The target is Armadillo repeat-containing protein 6-like, from Amniota.

Target sequence: FTDDCSVLSEICATLARLSVRNEFCQEIMDLGGLNFIVALLADCIDHQELVKHVLSAIRAIAGNDDVKDAIVNAGGTDLIILAMSRHLGNPQVCEQSCAALCMLALRKPENCRVIMEGGGALAALQAMKTHPKEVAVQVMSLFPYWDHSSFHAF

Starting nanobody, numbered sequentially along its chain: QVQLQESGGGLVQAGGSLRLSCAASGSTSNIIFMGWYRQAPGKEREQVAGITRHGGTIYADSVKGRFTISRDNDTVYLQMNSLKPEDTAVYYCAALAYGFDGGGGRRDYWGQGTQVTVSS

Co-folded model of the target and the binder:
């Protein structure tokens, strides 16, 4: 986090673009790129502008089914939920957070369970209540994956 | 309703160690994050360390490598090694929870604080 914010944002964008192509996914994983972006989220959790860029990159990377589990196993879902909670007043952070959670859960029921256990459903609902225009589509996309038995954990 | 009880503060010489504990009680199943914050006189409260529901940790740059946060059930610990006079502050335990309690809202809970004083 001690580097220039614009440089870190460009690194995030580059990793996202490379991960869209399946031939590069294993190379990104071998170089530790997924762990790097999750660690960057932890390090910049309070930096509102950098967090937006990191979340946007995670959202894009999560479009690749082969790497979703690596982001989750690195602790990414808990950090996304925390970032959204800390920046509840920022509609772009809330939108990007919900979109990233949606992409990580899509076609991945175990990731959905981890998100629910981490408080993701209630955090997303509060973000939607606060910023309905920016967040509603993303929260509605998450709802089919939520397990009703998990509501007791919230 | 969550109550947080801190313990373990005190006076220690520079280079020494302390271990803070924070026991959470009440409706703790909805806690998604617990952490330690500190406030020195005349300064803003700052985050020191935190731990997420699934064990992910965050640290302030000023304490990385010296402080370790951990959790055992509803009790969170902060192991503080290589203490410096700059670490002198009141340390507060905090918890973030979400409840499905009619409002569905985020709730922040704070302990009363415990003094840590590091003498040179």
């Amino acid at each position: 986090f001690t580097d220039d914010c614009s440089v870190l944002s460009e690194i995030c964008a580059t990793l996202a673009r490379l991960s869209v192509r399946n031939e590069f996914c294993q190379e990104i994983m071998d170089l530790g790129g997924l762990n790097f972006i999750v660690a960057l989220l932890a390090d910049c959790i309070d930096h509102q502008e950098l967090v937006k860029h990191v979340l946007s990159a995670i959202r894009a990377i999560a479009g690749n089914d082969d790497v979703k589990d690596a982001i989750v196993n690195a602790g990414g879902t808990d950090l996304i939920i925390l970032a959204m909670s800390r920046h509840l007043g920022n509609p772009q952070v809330c939108e990007q957070s919900c979109a990233a959670l949606c992409m990580l859960a899509l076609r991945k029921p175990e990731n959905c369970r981890v998100i629910m256990e981490g408080g993701g459903a209630l955090a997303a609902l509060q973000a939607m209540k606060t910023h309905p225009k920016e967040v509603a589509v993303q929260v509605m996309s998450l709802f089919p994956y939520w397990d009703h038995s998990s509501f007791h954990a919230f | 309703q969550v109550q947080l009880q801190e313990s373990g503060g005190g006076l220690v010489q520079a280079g020494g160690s302390l271990r803070l504990s924070c026991a959470a009680s009440g409706s703790t199943s909805n806690i998604i994050f617990m952490g330690w914050y500190r406030q020195a006189p005349g300064k803003e409260r700052e985050q020191v360390a935190g731990i997420t529901r699934h064990g992910g940790t965050i640290y302030a740059d000023s304490v990385k490598g010296r402080f370790t946060i951990s959790r055992d059930n509803d009790t969170v610990y902060l192991q503080m090694n290589s203490l410096k006079p700059e670490d002198t502050a009141v340390y507060y335990c905090a918890a973030l929870a979400y409840g499905f309690d009619g409002g569905g809202g985020r709730r922040d809970y704070w302990g009363q604080g415990t003094q840590v004083t590091v003498s040179s």

All structures and binding effects here are model predictions, and experiments might show something different.

## Position 96

What happens when L96F puts an aromatic ring into the binder's CDR3? Predicted binding is much weaker. Leu96 only grazes the target's Leu82 and Ser85, and with Phe96 the complex has no reliable modelled pose. The ring may be too bulky here, but there are no trustworthy contacts to confirm that.

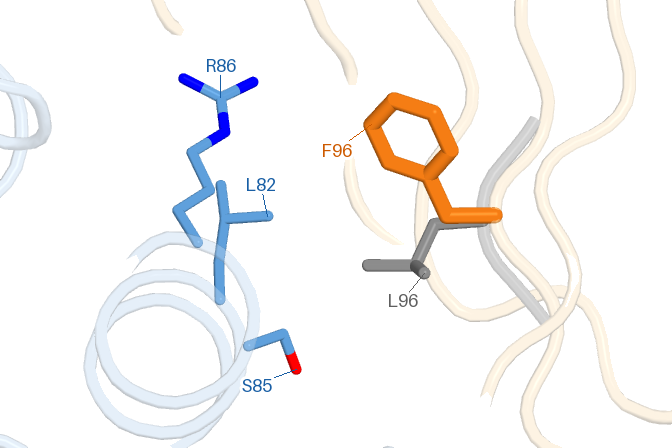
L96F laid onto the earlier pose, with the old side chain gray, the new one orange, and target Leu82, Ser85 and Arg86 blue. Only one of the repeated predictions is pictured each time, with dashes for its possible hydrogen bonds; the text counts only contacts that most of the models share.

## Positions 53 and 105

How does the binder take R53H in CDR2 together with G105L in CDR3? The modelled interface deteriorates sharply. In the baseline, Arg53 hydrogen-bonds to the backbone of target Glu117 and rests against Gly118, while binder Gly105 brushes target Gln126. The variant finds no dependable pose, and either swap could be responsible.

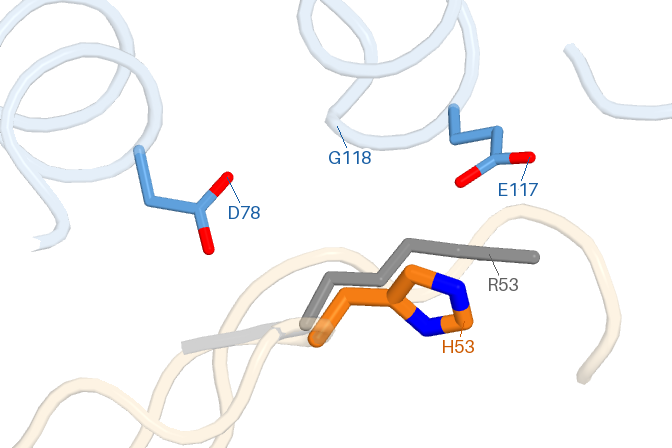
R53H laid onto the earlier pose, beside target Asp78, Glu117 and Gly118.

## An acid at 96

What about a negative charge in CDR3, through L96E? Predicted binding is stronger. Where leucine made only glancing contact, Glu96 forms a salt bridge with the target's Arg86, so this spot appears to favor a complementary charge over hydrophobic bulk. The binder's Ile32 also shifts from target Gly118 onto Ile81 and Leu82. This variant becomes the baseline.

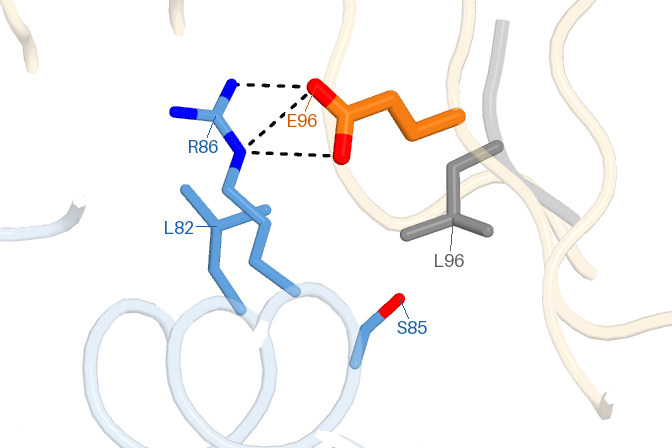
L96E with target Leu82, Ser85 and Arg86.

## Position 56

Does it matter if G56V gives a CDR2 glycine a side chain? It does, and the predicted effect is positive. Gly56 has no lasting contact, whereas Val56 nestles against the target's Gly75 and Leu79. A small branched group probably covers nonpolar surface that glycine leaves open. The swap is carried forward.

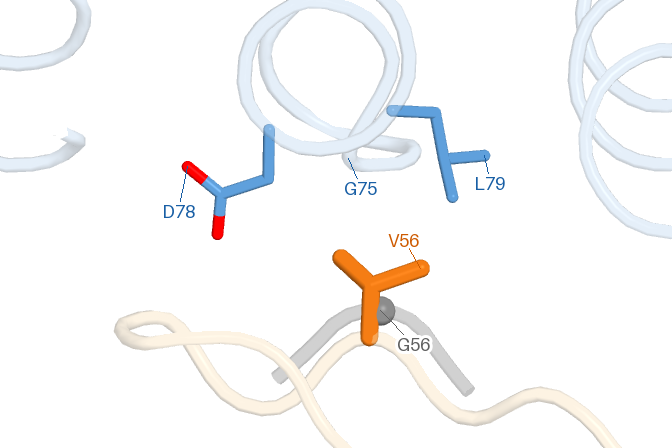
G56V with target Gly75, Asp78 and Leu79.

## Position 104

What does G104S do in the glycine-rich stretch of CDR3? Predicted binding is essentially unchanged. Serine, like glycine, only skims the target's Gln126. The binder's Tyr98 gains a hydrogen bond to the backbone of target Ile81, without evident benefit, and the baseline keeps Gly104.

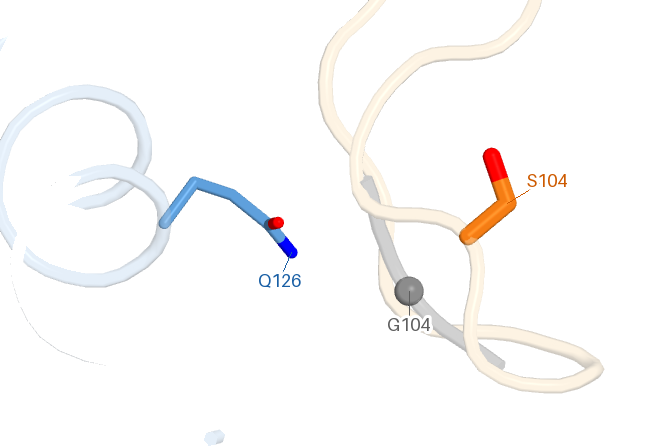
G104S beside target Gln126.

## Positions 58 and 100

Suppose I58S in CDR2 and F100N in CDR3 make two hydrophobic residues polar: what follows? The modelled interface deteriorates. Ile58 lies against target Leu79, and Ser58 loses that contact. Phe100 covers target Leu122 and Phe154, while Asn100 hardly reaches Phe154. The framework's Gln47 also loses its hydrogen bond to target Arg86. Reduced nonpolar packing is a plausible cause, though the swaps cannot be separated. Neither is kept.

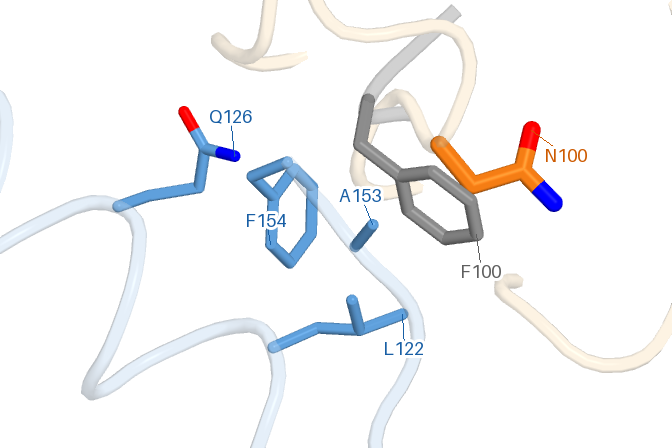
F100N with target Leu122, Gln126, Ala153 and Phe154.

## Positions 30 and 98

What comes of pairing N30G in CDR1 with Y98F in CDR3? The variant's predicted binding is stronger. Gly30 gives up most of Asn30's contact with target Leu122. Phe98 lacks the tyrosine's hydrogen bond to the backbone of target Ser85, but still packs against Ser85, Leu122, Ala123 and Gln126, and now reaches Met84 and Leu88.

The binder's Glu96 and Arg106 also gain hydrogen bonds to target Ser85, while its Ile58 leaves target Leu79. A snugger CDR3 may explain the gain, but neither swap can claim it alone. Both enter the baseline.

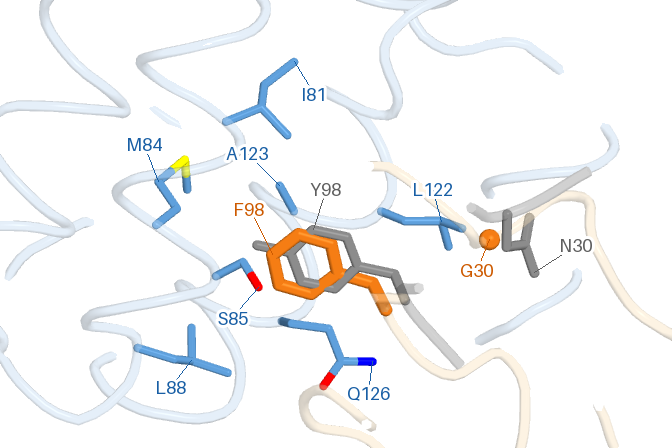
Y98F and N30G with target Ile81, Met84, Ser85, Leu88, Leu122, Ala123 and Gln126.

## Position 102

How does CDR3 respond to the long, positive side chain of G102K? The predicted effect is neutral. Lys102 keeps the glycine's backbone hydrogen bond to target Lys129 and adds packing against Phe154. The extra contact seems to be worth little, and Gly102 stays.

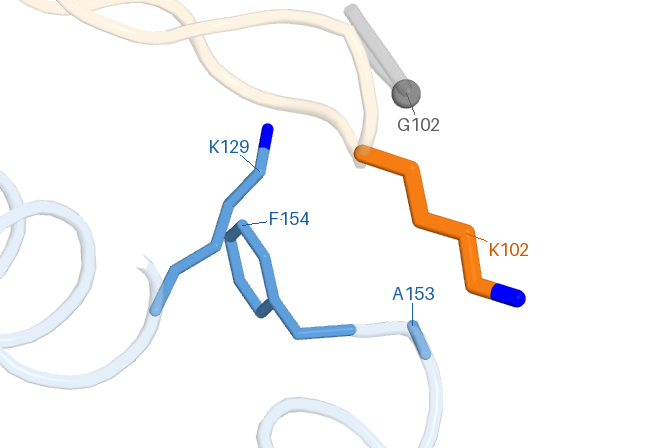
G102K with target Lys129, Ala153 and Phe154.

## Position 33

Does adding a hydroxyl in CDR1, with F33Y, change anything? The modelled interface holds steady. Both rings lean on the target's Leu82, and the hydroxyl finds no partner on the target. The baseline retains Phe33.

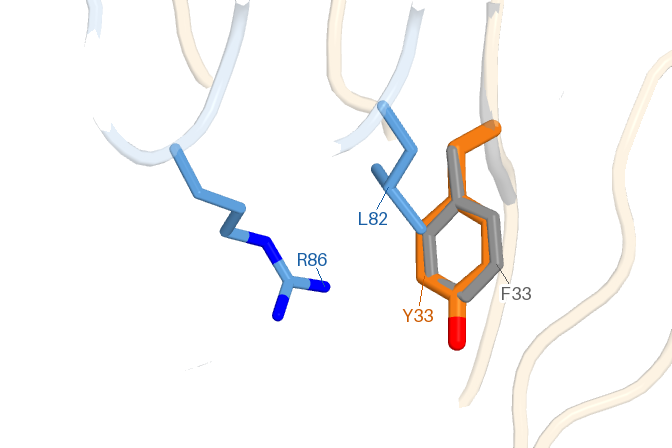
F33Y with target Leu82 and Arg86.

## Positions 52 and 100

Where do T52I in CDR2 and F100Y in CDR3 lead together? Predicted binding is far weaker. Thr52 hydrogen-bonds to the target's Asp78. Ile52 packs against Asp78, Leu79 and Leu82, but cannot make that bond. Tyr100 keeps the phenylalanine's contact with target Leu122 and loses Ala153, and the binder's Glu96 and Arg106 lose hydrogen bonds to target Ser85.

Crowding a carboxylate with hydrocarbon while removing its partner is likely costly, although F100Y may contribute too. The pair is dropped.

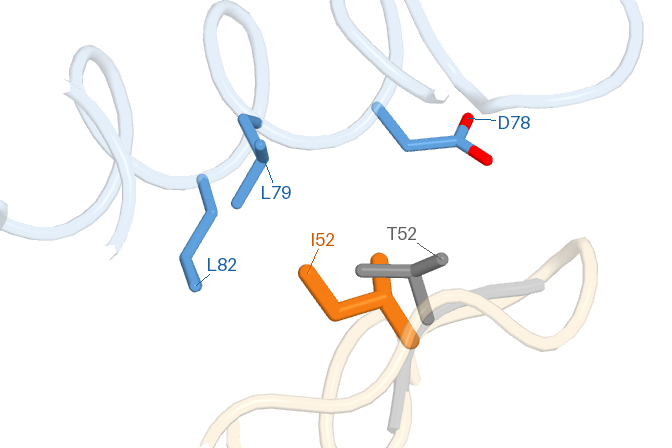
T52I with target Asp78, Leu79 and Leu82.

## Positions 98 and 100

What if F98Y restores the tyrosine in CDR3 while F100I replaces a nearby ring? Predicted binding stays about level. Tyr98 holds the target's Ser85, Leu122, Ala123 and Gln126 but releases Met84 and Leu88. Ile100 loses target Ala153 and scarcely meets Leu122. The contacts shrink, so they do not explain the even result. Either ring seems acceptable at 98, which cautions against crediting the earlier gain to Y98F alone. The baseline stands.

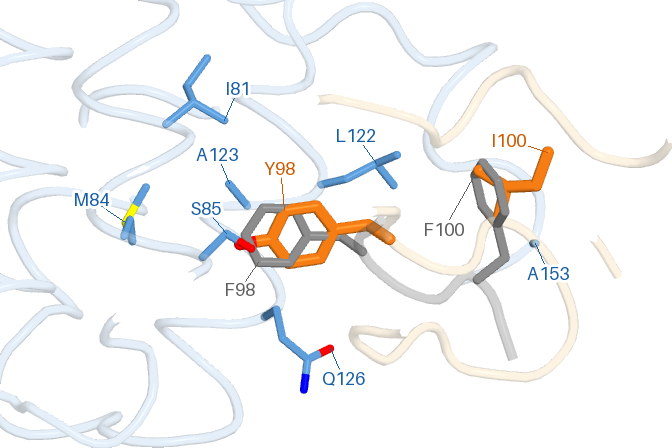
F98Y and F100I with target Ile81, Met84, Ser85, Leu122, Ala123, Gln126 and Ala153.

## A larger ring at 33

What does F33W make of this CDR1 position? The predicted effect is negligible. Tryptophan sits on target Leu82 just as phenylalanine does, and the binder's Ile58 regains target Leu79. All three aromatics fare alike, suggesting that any of these rings covers the leucine adequately. Phe33 remains.

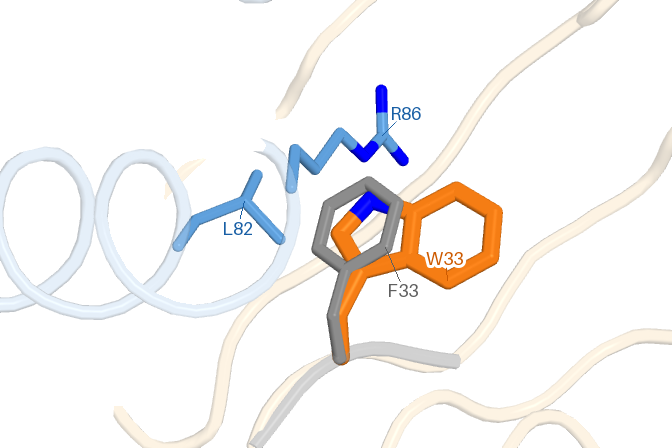
F33W with target Leu82 and Arg86.

## Proline at 52

How does T52P fare in CDR2? The modelled interface deteriorates severely. Pro52 still touches target Asp78 but loses the threonine's hydrogen bond. Nearby, the binder's His54 loses its packing on target Val114 and its hydrogen bond to Glu117, perhaps because proline reshapes the loop. Both replacements for Thr52 remove the hydroxyl, and both variants do badly, which points to the bond with Asp78. The threonine stays.

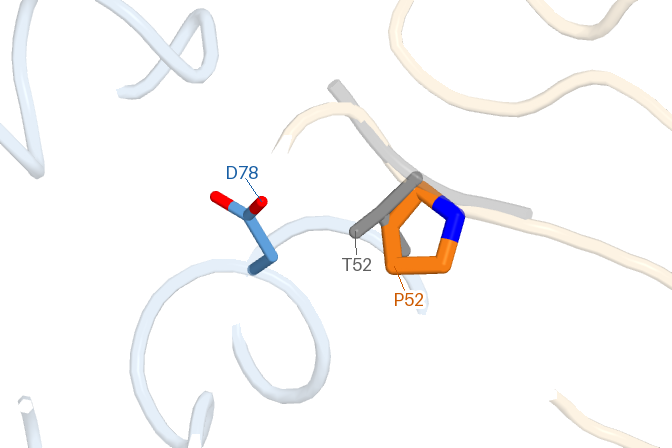
T52P beside target Asp78.

## Isoleucine at 100

What does F100I do by itself? Predicted binding hardly moves. The phenylalanine rests on target Leu122 and Ala153, whereas isoleucine only brushes Leu122. This CDR3 ring therefore seems dispensable, at least when another hydrophobic residue replaces it. The baseline keeps Phe100.

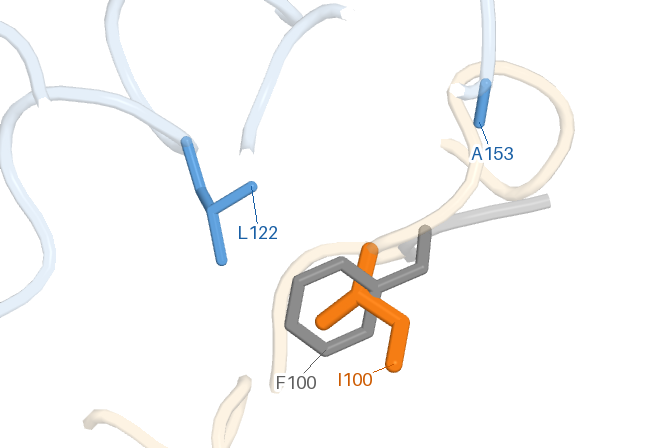
F100I with target Leu122 and Ala153.

## Positions 54 and 56

What results when CDR2 takes both H54R and V56G? The predicted effect is strongly negative. His54 hydrogen-bonds to the target's Asp78 and Glu117. Arg54 keeps the backbone bond to Asp78 and some packing, but loses the side-chain bonds and brings its charge close to target Arg113. Gly56 gives up the valine's packing on target Gly75 and Leu79, undoing an earlier gain.

Both swaps probably contribute, and neither is adopted. An acidic patch need not welcome arginine when another arginine borders it.

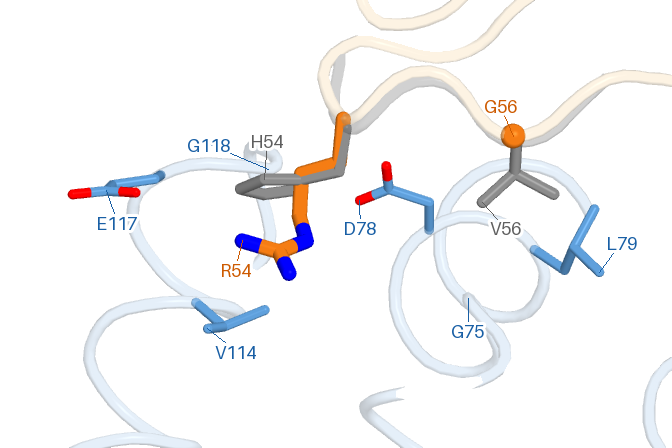
H54R and V56G with target Gly75, Asp78, Leu79, Val114, Glu117 and Gly118.

## Positions 32 and 99

How do I32N in CDR1 and G99Y in CDR3 play out? Predicted binding becomes much weaker. Ile32 packs against the target's Ile81 and Leu82, while polar Asn32 merely grazes Gly118. Gly99 makes a backbone hydrogen bond to target Gln126, and Tyr99 has no stable contact.

The binder's Glu96 also loses its hydrogen bond to target Ser85, and its Arg106 comes near the like-charged target Arg86. Lost hydrophobic cover, a displaced CDR3, or both could be the cause. The baseline is unaltered.

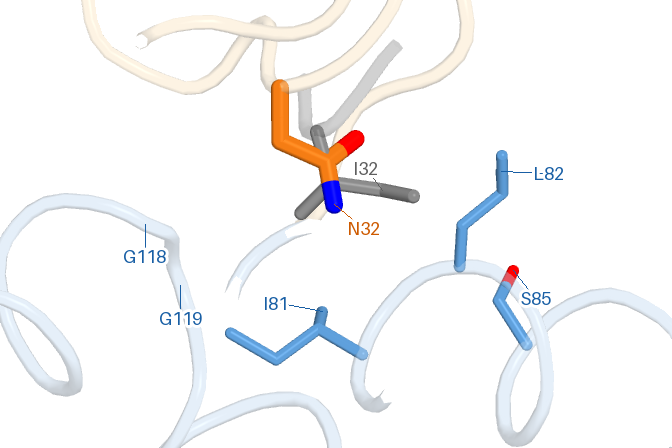
I32N with target Ile81, Leu82, Ser85, Gly118 and Gly119.

## A ring at 102

Does G102Y make a difference in CDR3? The modelled interface is much the same. The glycine's backbone hydrogen bond to target Lys129 gives way to a faint touch. With lysine also neutral here, neither that bond nor the side chain appears decisive. Gly102 is retained.

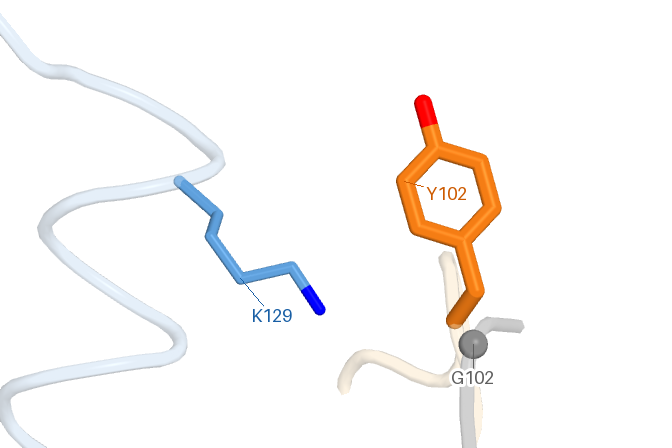
G102Y beside target Lys129.

## Position 106

What happens when R106G strips a side chain from CDR3? Predicted binding is about equal. Arg106 hydrogen-bonds to the backbone and side chain of target Ser85 and packs against Ser85 and Leu88. Gly106 bonds to Ser85 through its own backbone, which may compensate. The binder's Arg107 moves against target Arg86, and its Gly99 and Gly105 lose their bonds to target Gln126, with no clear net cost. Arg106 stays.

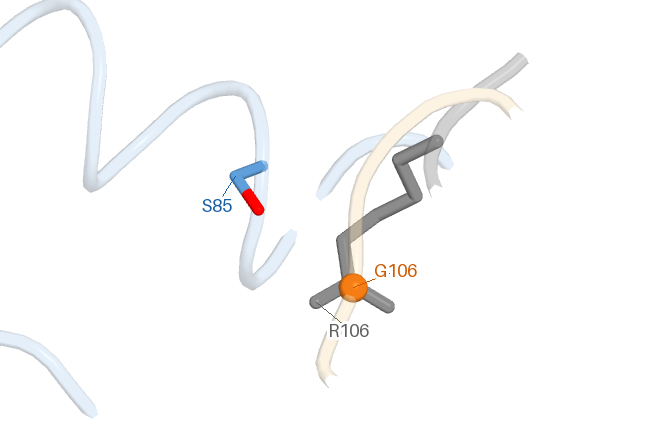
R106G beside target Ser85, with the old binder laid onto the new pose.

## What the predictions favor

The best design carries N30G, G56V, L96E and Y98F. Its predicted binding is far stronger than that of the starting nanobody, and its interface is modelled with confidence.

Final sequence: QVQLQESGGGLVQAGGSLRLSCAASGSTSGIIFMGWYRQAPGKEREQVAGITRHGVTIYADSVKGRFTISRDNDTVYLQMNSLKPEDTAVYYCAAEAFGFDGGGGRRDYWGQGTQVTVSS

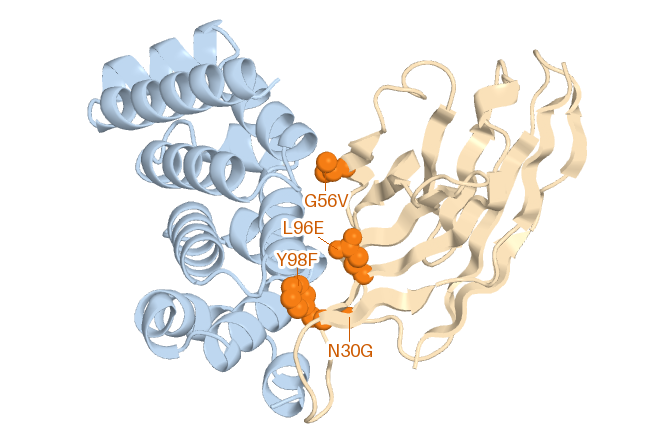
The final complex, with the target pale blue, the binder pale orange and the changed side chains as orange spheres.

The predictions favor an acid at binder position 96 to pair with target Arg86, and a small hydrophobic side chain at 56 to cover target Gly75 and Leu79. They also favor the binder's Thr52 and His54 as hydrogen-bond partners for target Asp78, with the histidine reaching Glu117 too.

The nonpolar contacts appear to need an aromatic ring at binder position 98, between the target's Ser85 and Leu122, and a hydrophobic residue at 32, against target Ile81 and Leu82. Binder position 33 accepts any of the aromatics tried, and 100, 102, 104 and 106 allow some latitude.

The clearest things to avoid are phenylalanine at 96 and proline at 52. Evidence from paired swaps also argues, less firmly, against isoleucine at 52, arginine at 54, bulk in place of Gly99, polar replacements for Ile32, Ile58 or Phe100, and the combination of R53H with G105L.